# An antibody Fv against bacterial phosphoribosyl-AMP cyclohydrolase

## The target surface

The binder covers a patch of phosphoribosyl-AMP cyclohydrolase, a bacterial enzyme of histidine biosynthesis, centred on a helix that exposes leucines, serines and charged side chains. Neighbouring strands and loops border the helix, as does the acidic N-terminal segment. All structures and binding effects described here are computed, and none of the designs has been made or assayed.

Target sequence: MTHDEIDLERLVKFNSDGLVPAIVQDSTNNEVLMMAWMNLESLRLTLSSGRTWFYSRSRQELWAKGDTSGAIQEVMSLLYDCDGDTLLIKVIQRGSGACHTGNYSCFYRDLIADSKMAS

Starting Fv: VH: QVQLVESGGGVVQPGRSLRLSCAASGFDVFFYAMHWVRQAPGKGLEWVAVIEPGKGDKSYIESVKGRFTISRDNSKNTLYLQMNSLRVEDTAVYYCALNSEYPLWGIKNWGQGTLVTVSS VL: DVVMTQSPLSLAVTLGQPASISCRSTQSLLHGNGDSLLNWFQQRPGQSPRRLIYKASNRASGVPDRFSGSESGTDFTLKISRVEAEDVGLYYCMQNIQYPITFGQGTKVEIK

Modelled complex:
């Protein structure tokens, strides 16, 4: 086997757009920080660099989490689900947080509570 | 099969420059950290520099900062070390090294080395 | 910087006998994921280094099972259970917990 022959496509099931969803979780307290999409190239970079890389569907480009904000996510473990179509990446979150709004986690708005206030 | 082939070594006077090349095959240099490691004659191994996968962030030992530049050309699958303002203490065999597929596993593969001799 | 100190620096061993090389780190090499980031390399005379052990105790592909690595705190050990003639050379430990990456001074193994 060559150095580049990590058999990711046998294990990970990418959708018809060549993408797989990745859930990012804080490895120290298990808080879910964010969800983003990966293609094969961003998954390879995530594995080989030890920090999360994603694929932006809107920009059609790879991006390394934290390049602008300094909020780098260091990979501690990378799991895939029983169907192979979802990833769980456990990280050490550096800097201010995962969310562009400034929150440590992107999951801070309560849908049930907020929908009740609309009545 | 990974292959790393260094070239560009030679004898130069102090203050001069050399560029080392490392032709890589069996993998894509874009995806993996790559290192330069040197060994002065009769001495131990000394890490010199790394270029990270993707964007190519770089780190160096203190003694070469400002003089040496690690780089790569992804289209040629080749790693470089530009060595400026060479000193006698830079005399060594220079190895190109490939990091493991997982960054925390450390260096996995080594080239054959190329000798740089800096003497007046 | 992390300083790696090897002992002994030279070791003469009778063929078929065990050999043991120590490597001590000035700080923990334990990563947050539970792995110790310590490698062992062999450099035979006139050759490039070759990886023997990664993550303190994992034998690299193609390395004979007479080689093993172990750890205790900041102390690391490479053992050769039965030294063979082909084991002559220099042995280095290396940490990759932080930059700059640093090596031990090397241990020369020879047959007496």
């Amino acid at each position: 086997m060559t150095h580049d022959e990590i058999d990711l496509e046998r294990l990970v099931k990418f959708n018809s757009d060549g993408l797989v969803p990745a859930i990012v979780q804080d490895s120290t307290n298990n808080e879910v920080l964010m969800m983003a999409w990966m293609n094969l190239e961003s998954l390879r970079l995530t594995l080989s660099s030890g920090r999360t890389w994603f694929y932006s569907r809107s920009r059609q480009e790879l991006w390394a989490k934290g390049d602008t904000s300094g909020a780098i996510q260091e990979v501690m473990s990378l799991l895939y689900d029983c169907d192979g179509d979802t990833l769980l990446i456990k990280v050490i979150q550096r800097g201010s947080g995962a969310c562009h709004t400034g929150n440590y986690s992107c999951f801070y708005r309560d849908l049930i509570a907020d929908s009740k206030m609309a009545s | 099969q990974v292959q790393l082939v260094e070239s560009g070594g030679g004898v130069v006077q102090p203050g001069r420059s050399l560029r080392l090349s490392c032709a890589a095959s069996g993998f894509d240099v874009f995806f993996y950290a790559m290192h330069w490691v040197r060994q002065a004659p009769g001495k131990g191994l000394e890490w010199v520099a790394v270029i990270e996968p993707g964007k190519g962030d770089k780190s160096y030992i203190e003694s070469v900062k400002g003089r040496f530049t690690i780089s790569r050309d992804n289209s040629k699958n080749t790693l470089y070390l530009q060595m400026n303002s060479l000193r006698v203490e830079d005399t060594a065999v220079y190895y190109c090294a490939l990091n493991s597929e997982y960054p925390l596993w450390g260096i996995k593969n080594w080239g054959q080395g190329t000798l740089v001799t800096v003497s007046s | 910087d992390v300083v790696m100190t090897q002992s002994p620096l030279s070791l003469a061993v009778t063929l078929g006998q065990p050999a043991s090389i120590s490597c001590r780190s000035t700080q923990s090499l334990l990563h947050g994921n539970g792995d110790s980031l310590l490698n062992w390399f062999q450099q035979r005379p006139g050759q490039s280094p070759r990886r023997l052990i990664y993550k303190a105790s994992n034998r690299a592909s193609g390395v004979p099972d007479r080689f093993s690595g172990s750890e205790s705190g900041t102390d690391f050990t490479l053992k050769i259970s039965r030294v063979e003639a082909e084991d002559v050379g220099l042995y280095y430990c290396m940490q990759n917990i932080q930059y700059p990456i640093t090596f031990g001074q090397g241990t020369k193994v020879e047959i007496k």

Numbering is sequential within each chain. Binder residues are labelled VH or VL, and residues without a chain label belong to the target.

In the starting model, VH Phe30 and VH Phe31 lie against Leu45 of the helix. VH Phe31 also meets Glu41 and Arg44, and makes a backbone hydrogen bond to Ser48. VH Pro53 and VH Pro103 both rest on Ser48 and Ser49, while VH Tyr102 covers Leu47. Around the edge, VH Lys55 lies along Trp53 and forms a salt bridge with Asp67, VH Glu101 touches Ile6, and VL His31 touches Met76.

Each variant adds one mutation to the running best, initially the starting Fv, and is compared with it.

## The heavy-chain loops around the helix

VH Y102F, in CDR-H3, is predicted to leave binding about the same. The tyrosine contacts Leu47, and the phenylalanine keeps that contact while also reaching Ile6. Elsewhere, VL His31 gains a hydrogen bond to Glu74. These additions bring no clear benefit, but the result suggests that the hydroxyl is dispensable beside these aliphatic side chains. The tyrosine is kept.

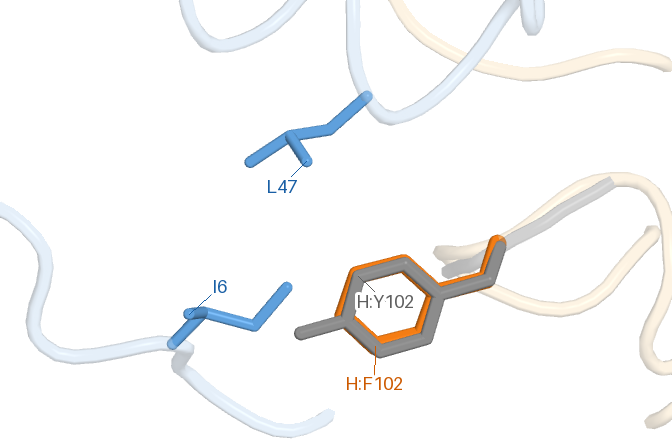
VH Y102F beside Ile6 and Leu47, with the old side chain in gray, the new one in orange and target residues in blue. Each close-up shows one of several predicted models, with close polar atoms joined by dashes; the text follows the consensus of the predictions, so the two can differ.

For VH F27V, in CDR-H1, the prediction is again little change in binding. Neither the aromatic ring nor the smaller valine makes a lasting contact with the target, so the interface has little to gain or lose directly. The starting Fv remains the running best.

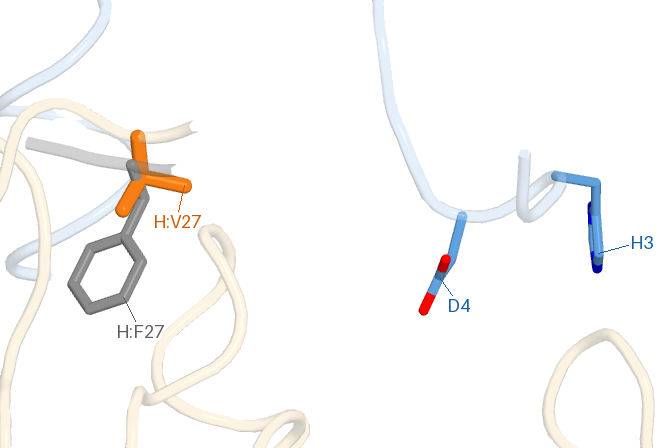
VH F27V, shown with target residues His3 and Asp4.

VH P53A, in CDR-H2, is predicted to weaken binding severely. The proline sits against Ser48 and Ser49, and with alanine the complex can no longer be modelled reliably. Proline offers a compact nonpolar ring and also restricts the backbone, so alanine may cost both a close fit and the shape of the loop. The mutation is dropped.

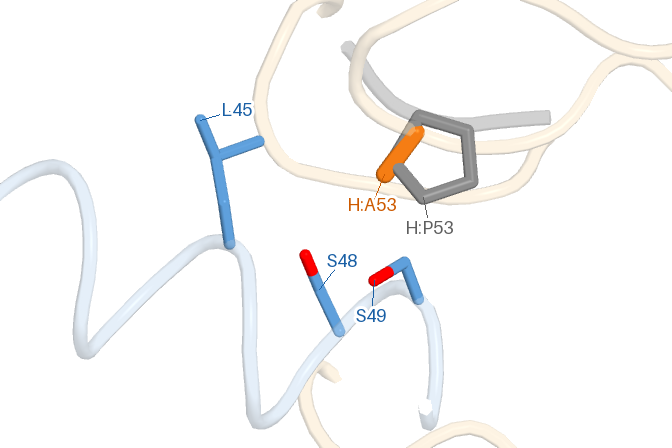
VH P53A near Leu45, Ser48 and Ser49 of the target.

Adding a hydroxyl with VH F31Y, in CDR-H1, is predicted to weaken binding. The phenylalanine lies across Glu41, Arg44 and Leu45, with its backbone bond to Ser48, whereas the tyrosine variant has no well-defined placement on the target. One possible reason is that the ring fits too closely to accommodate a polar group at its tip. Phenylalanine stays.

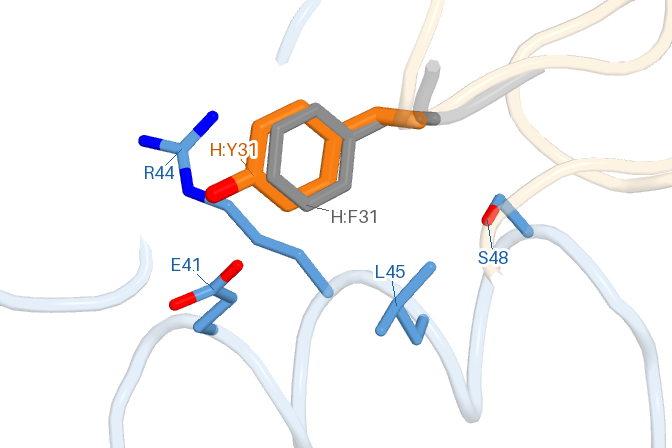
VH F31Y with the target's Glu41, Arg44, Leu45 and Ser48.

VH A33P, also in CDR-H1, is predicted to strengthen binding. The alanine has no persistent target contact, while the proline grazes Ser48 and the Fv shifts on the target. So light a touch hardly explains the gain, and the proline may act mainly by stiffening the loop or altering how it sits on the helix. This variant becomes the running best.

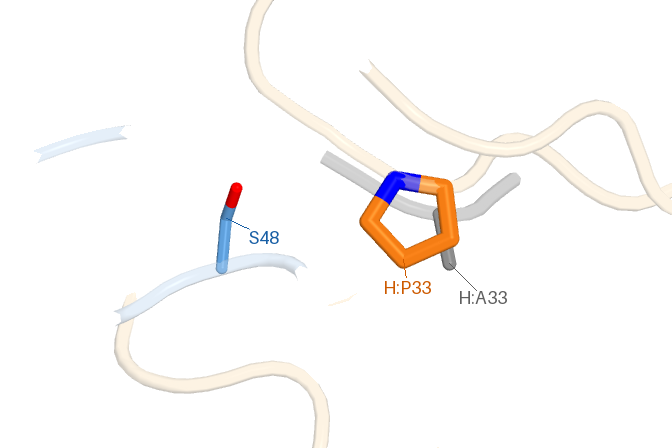
VH A33P next to target Ser48.

## CDR-H3, CDR-L1 and CDR-H2 at the helix and its borders

On the VH A33P background, VH E101S in CDR-H3 is predicted to weaken binding sharply. In the shifted pose the glutamate has no steady hold on the target, yet the serine variant yields no dependable model of the complex. Direct contacts do not account for this loss. The glutamate may help organize its own loop, and it is retained.

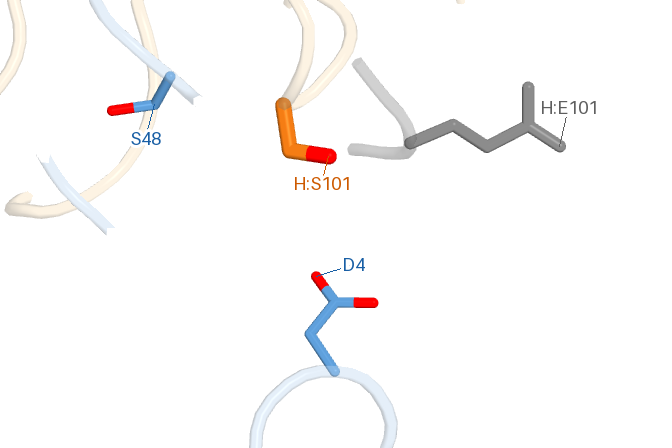
VH E101S laid onto the earlier design's pose, with target Asp4 and Ser48.

A large loss of binding is also predicted for VL N33F, in CDR-L1. In the running best the asparagine rests against Met76, on a target strand. Phenylalanine is often a good partner for methionine, but here the position of the Fv becomes uncertain. The ring may be too large for the space, or the loop may depend on asparagine for its turn. The mutation is not kept.

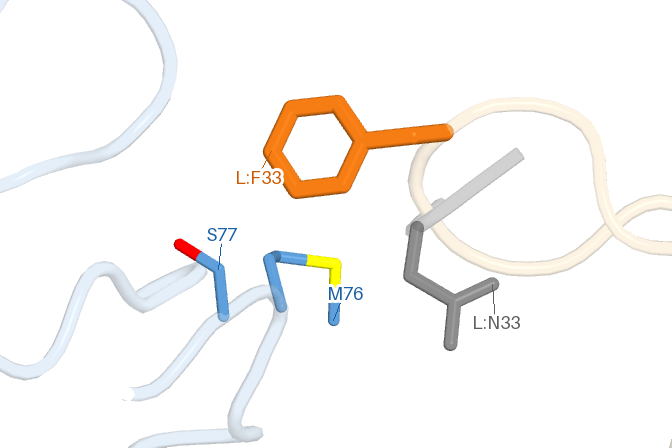
VL N33F superposed on the earlier design's pose, near target Met76 and Ser77.

VH G54F, in CDR-H2, is predicted to weaken binding greatly. The glycine only brushes Leu45 and Trp53, and no reliable complex emerges with phenylalanine. Although these hydrophobic neighbours could suit an aromatic ring, a backbone that already approaches them probably leaves little room for one. Glycine may also permit a turn that other residues disfavor, and it stays in place.

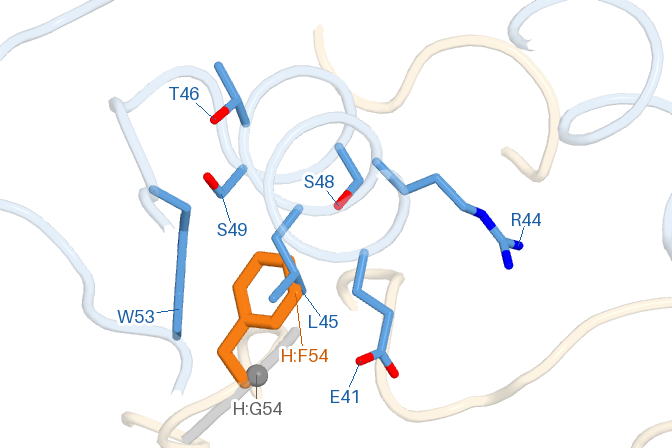
VH G54F laid onto the earlier design's pose, with target residues including Leu45, Ser48, Ser49 and Trp53.

With VH Y102D, predicted binding falls steeply. The tyrosine ring covers Leu47, and its replacement leaves the Fv without a settled binding mode. Aspartate removes the ring and puts a short, charged side chain beside a leucine, where shedding water is likely to be costly. Together with the tolerated phenylalanine, this points to a need for nonpolar surface, and the tyrosine is kept.

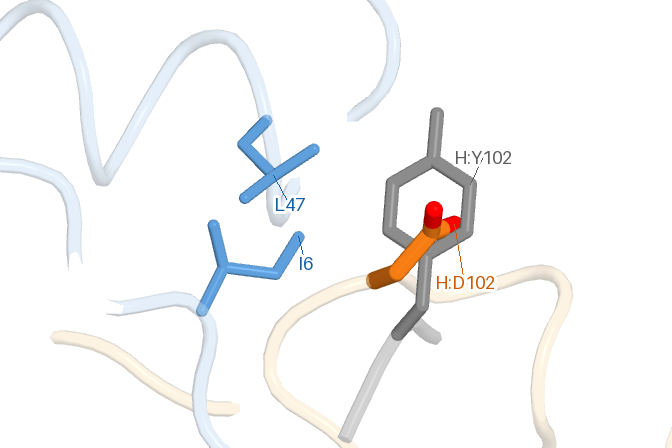
VH Y102D beside the target's Ile6 and Leu47.

VH D57E, in CDR-H2, makes no appreciable difference to predicted binding. The aspartate has no regular contact with the target, while the longer glutamate brings its negative charge close to Asp67. That pairing offers no attraction, and any repulsion appears small, perhaps because the site is open to water. The running best is unchanged.

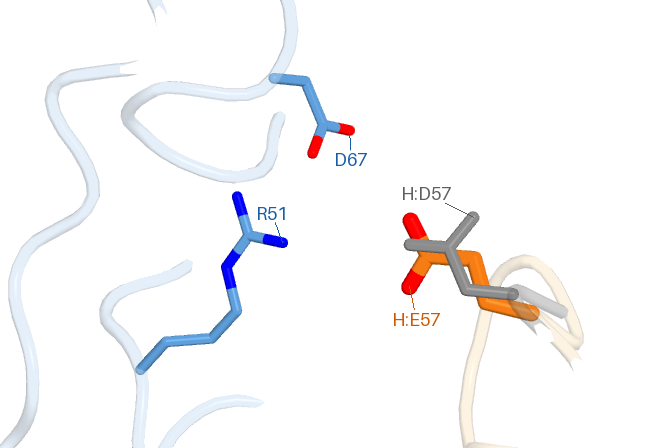
VH D57E with target Arg51 and Asp67.

Placing an aromatic ring in CDR-H2 through VH P53F is predicted to weaken binding markedly. The proline's fit against Ser48 and Ser49 gives way to a complex that cannot be placed with confidence. Both a smaller and a larger side chain thus fare poorly, which suggests that the particular shape and backbone constraint of proline matter more than hydrophobic bulk. Proline is retained.

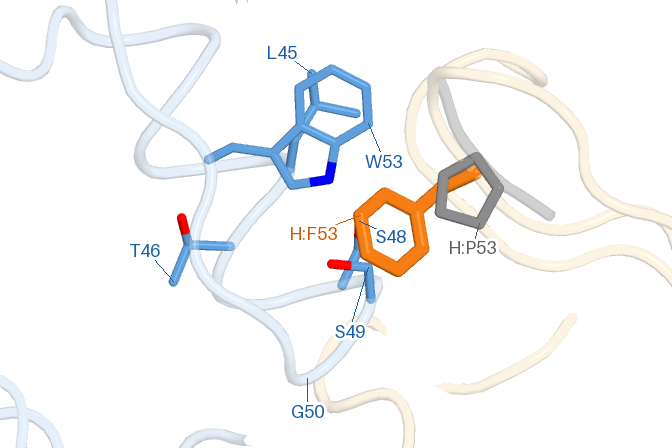
VH P53F overlaid on the earlier design's pose, with target residues including Leu45, Ser48, Ser49 and Trp53.

VH Y102W is likewise predicted to weaken binding by a wide margin. Tyrosine lies against Leu47, but the tryptophan variant adopts no convincing pose. Aromatic character alone therefore seems insufficient: the site accepts the six-membered ring of tyrosine or phenylalanine, and the broader indole may not fit. The running best still carries only VH A33P.

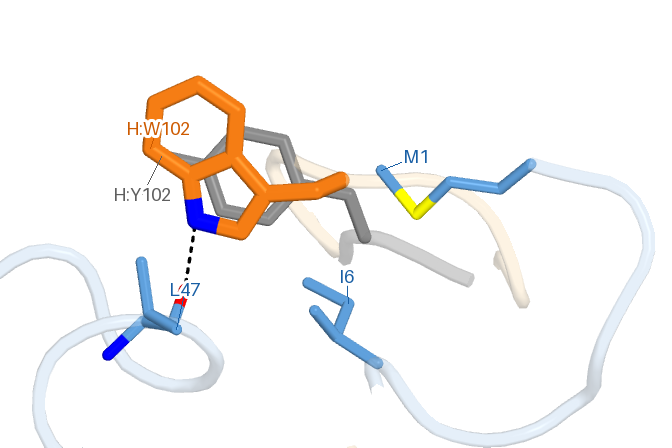
VH Y102W with Met1, Ile6 and Leu47 of the target.

VH P103V, in CDR-H3, is predicted to strengthen binding greatly. In the running best the proline contacts Ser48. The valine contacts both Ser48 and Ser49, and its backbone forms a hydrogen bond with the backbone of Leu47. Proline lacks an amide hydrogen, so replacing it plausibly supplies a donor for a carbonyl left exposed at the end of the helix.

The Fv shifts again, and the changes extend along the loop. VH Glu101 gains a hydrogen bond to the backbone of Ile6 and a main-chain hydrogen bond with Ser48, and VH Trp105 settles against Asp4. VH Phe31 loses its contact with Arg44. The benefit probably reflects this reseating of CDR-H3 as well as the new bond at the mutated residue. VH A33P/P103V becomes the running best.

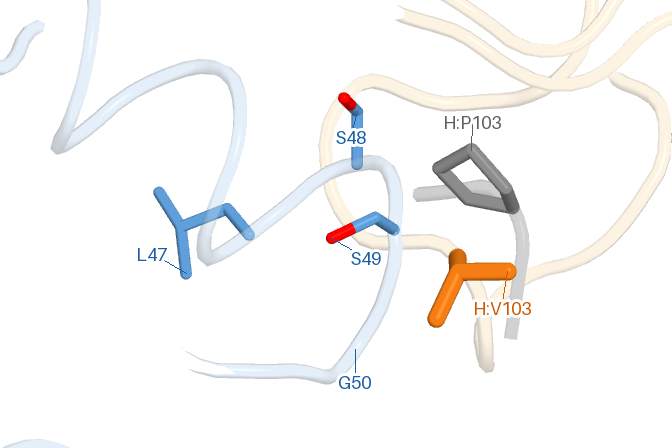
VH P103V against target Leu47, Ser48, Ser49 and Gly50.

## CDR-H1 along the side of the helix

Added to the double mutant, VH D28E is predicted to have little effect on binding. The aspartate makes no sustained target contact, whereas the glutamate just reaches Arg44, and VH Phe31 regains its own contact with that arginine. The charges are complementary, but a glancing approach without a salt bridge probably contributes little. The mutation is not carried forward.

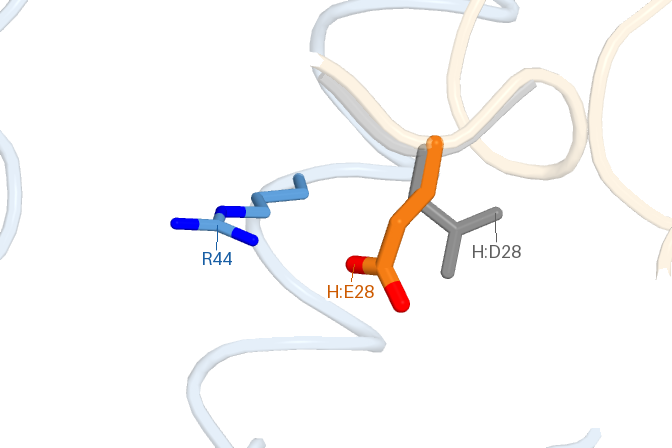
VH D28E near target Arg44.

Predicted binding also holds roughly level with VH F30W. The phenylalanine rests on Leu45, and the tryptophan keeps that contact while extending to Leu62. Meanwhile, VH Lys55 no longer packs against Asp67, which may offset the added hydrophobic contact. This position evidently has room for a larger ring in the model, but the running best keeps phenylalanine.

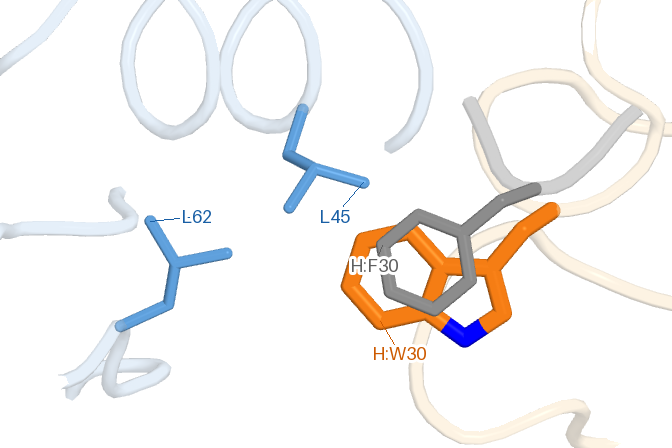
VH F30W with the target's Leu45 and Leu62.

VH Y32N is predicted neither to strengthen nor to weaken binding appreciably. The tyrosine skims Arg44 and Ser48, and the smaller asparagine only skims Ser48. Elsewhere, VH Phe31 recovers its contact with Arg44, while VH Glu101 loses its hydrogen bond to the Ile6 backbone. The tyrosine ring seems to contribute little, although its removal offers no advantage and is not adopted.

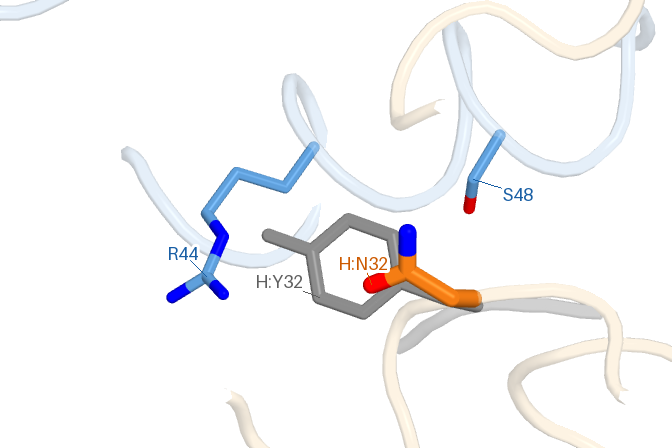
VH Y32N beside target Arg44 and Ser48.

## CDR-H3 at the end of the helix

VH V103F leaves predicted binding essentially where it is. Phenylalanine preserves the valine's backbone hydrogen bond with Leu47 and its contacts with Ser48 and Ser49, and additionally reaches Gly50. VL Ser61 loses a backbone hydrogen bond to Asp4. That two such different side chains perform alike supports the inference that the backbone matters most at this position. Valine is kept.

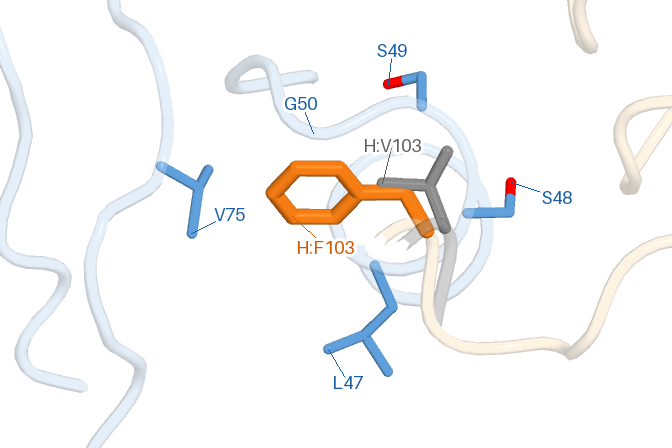
VH V103F with target Leu47, Ser48, Ser49, Gly50 and Val75.

## The resulting interface

The best design overall is VH A33P/P103V. It is predicted to bind much more strongly than the starting Fv, and its interface is modelled with confidence.

Final Fv: VH: QVQLVESGGGVVQPGRSLRLSCAASGFDVFFYPMHWVRQAPGKGLEWVAVIEPGKGDKSYIESVKGRFTISRDNSKNTLYLQMNSLRVEDTAVYYCALNSEYVLWGIKNWGQGTLVTVSS VL: DVVMTQSPLSLAVTLGQPASISCRSTQSLLHGNGDSLLNWFQQRPGQSPRRLIYKASNRASGVPDRFSGSESGTDFTLKISRVEAEDVGLYYCMQNIQYPITFGQGTKVEIK

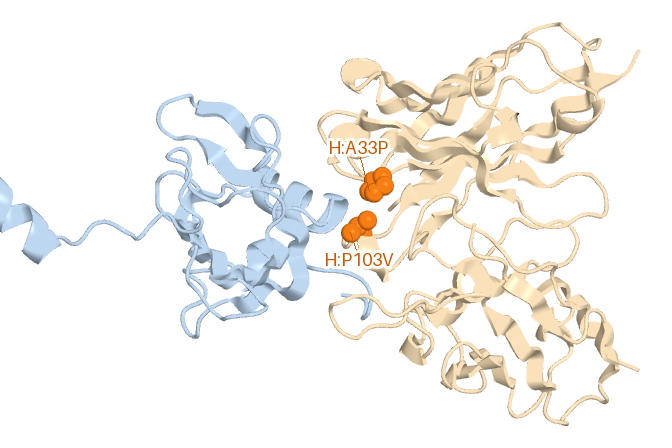
The whole final complex, with the target in pale blue, the binder in pale orange and the side chains that differ from the start as orange spheres.

## What the target asks of a binder

The predictions favor a close fit around the helix from Glu41 to Ser49. Leu45 takes aromatic rings: phenylalanine at VH 31, and phenylalanine or tryptophan at VH 30. Leu47 takes tyrosine or phenylalanine at VH 102. Ser48 and Ser49 suit a compact CDR-H2 with proline at VH 53 and glycine at VH 54, supported by proline at VH 33 beside Ser48. At VH 103, the favored residue is one whose backbone can hydrogen bond to Leu47, and valine and phenylalanine serve about equally.

The modelled interface also engages the acidic N-terminal segment. VH Glu101 links the backbones of Ile6 and Ser48, VH Trp105 lies against Asp4 and Ile6, and VL Tyr54 and VL Ser61 also meet Asp4. Salt bridges join VH Lys108 to Glu5, VL Arg51 to Asp4 and, on another edge, VH Lys55 to Asp67. These basic residues complement the target's charge, although no variant isolates their contribution. Beside Met76, the design retains VL His31 and VL Asn33.

The predictions argue against phenylalanine at VH 53, VH 54 or VL 33, alanine at VH 53, tyrosine at VH 31, serine at VH 101, and aspartate or tryptophan at VH 102. The mutations examined at VH 27, 28, 32 and 57 make little difference. Overall, the models favor suitable loop shape and backbone pairing at the end of the helix over added bulk or extra contacts at the rim.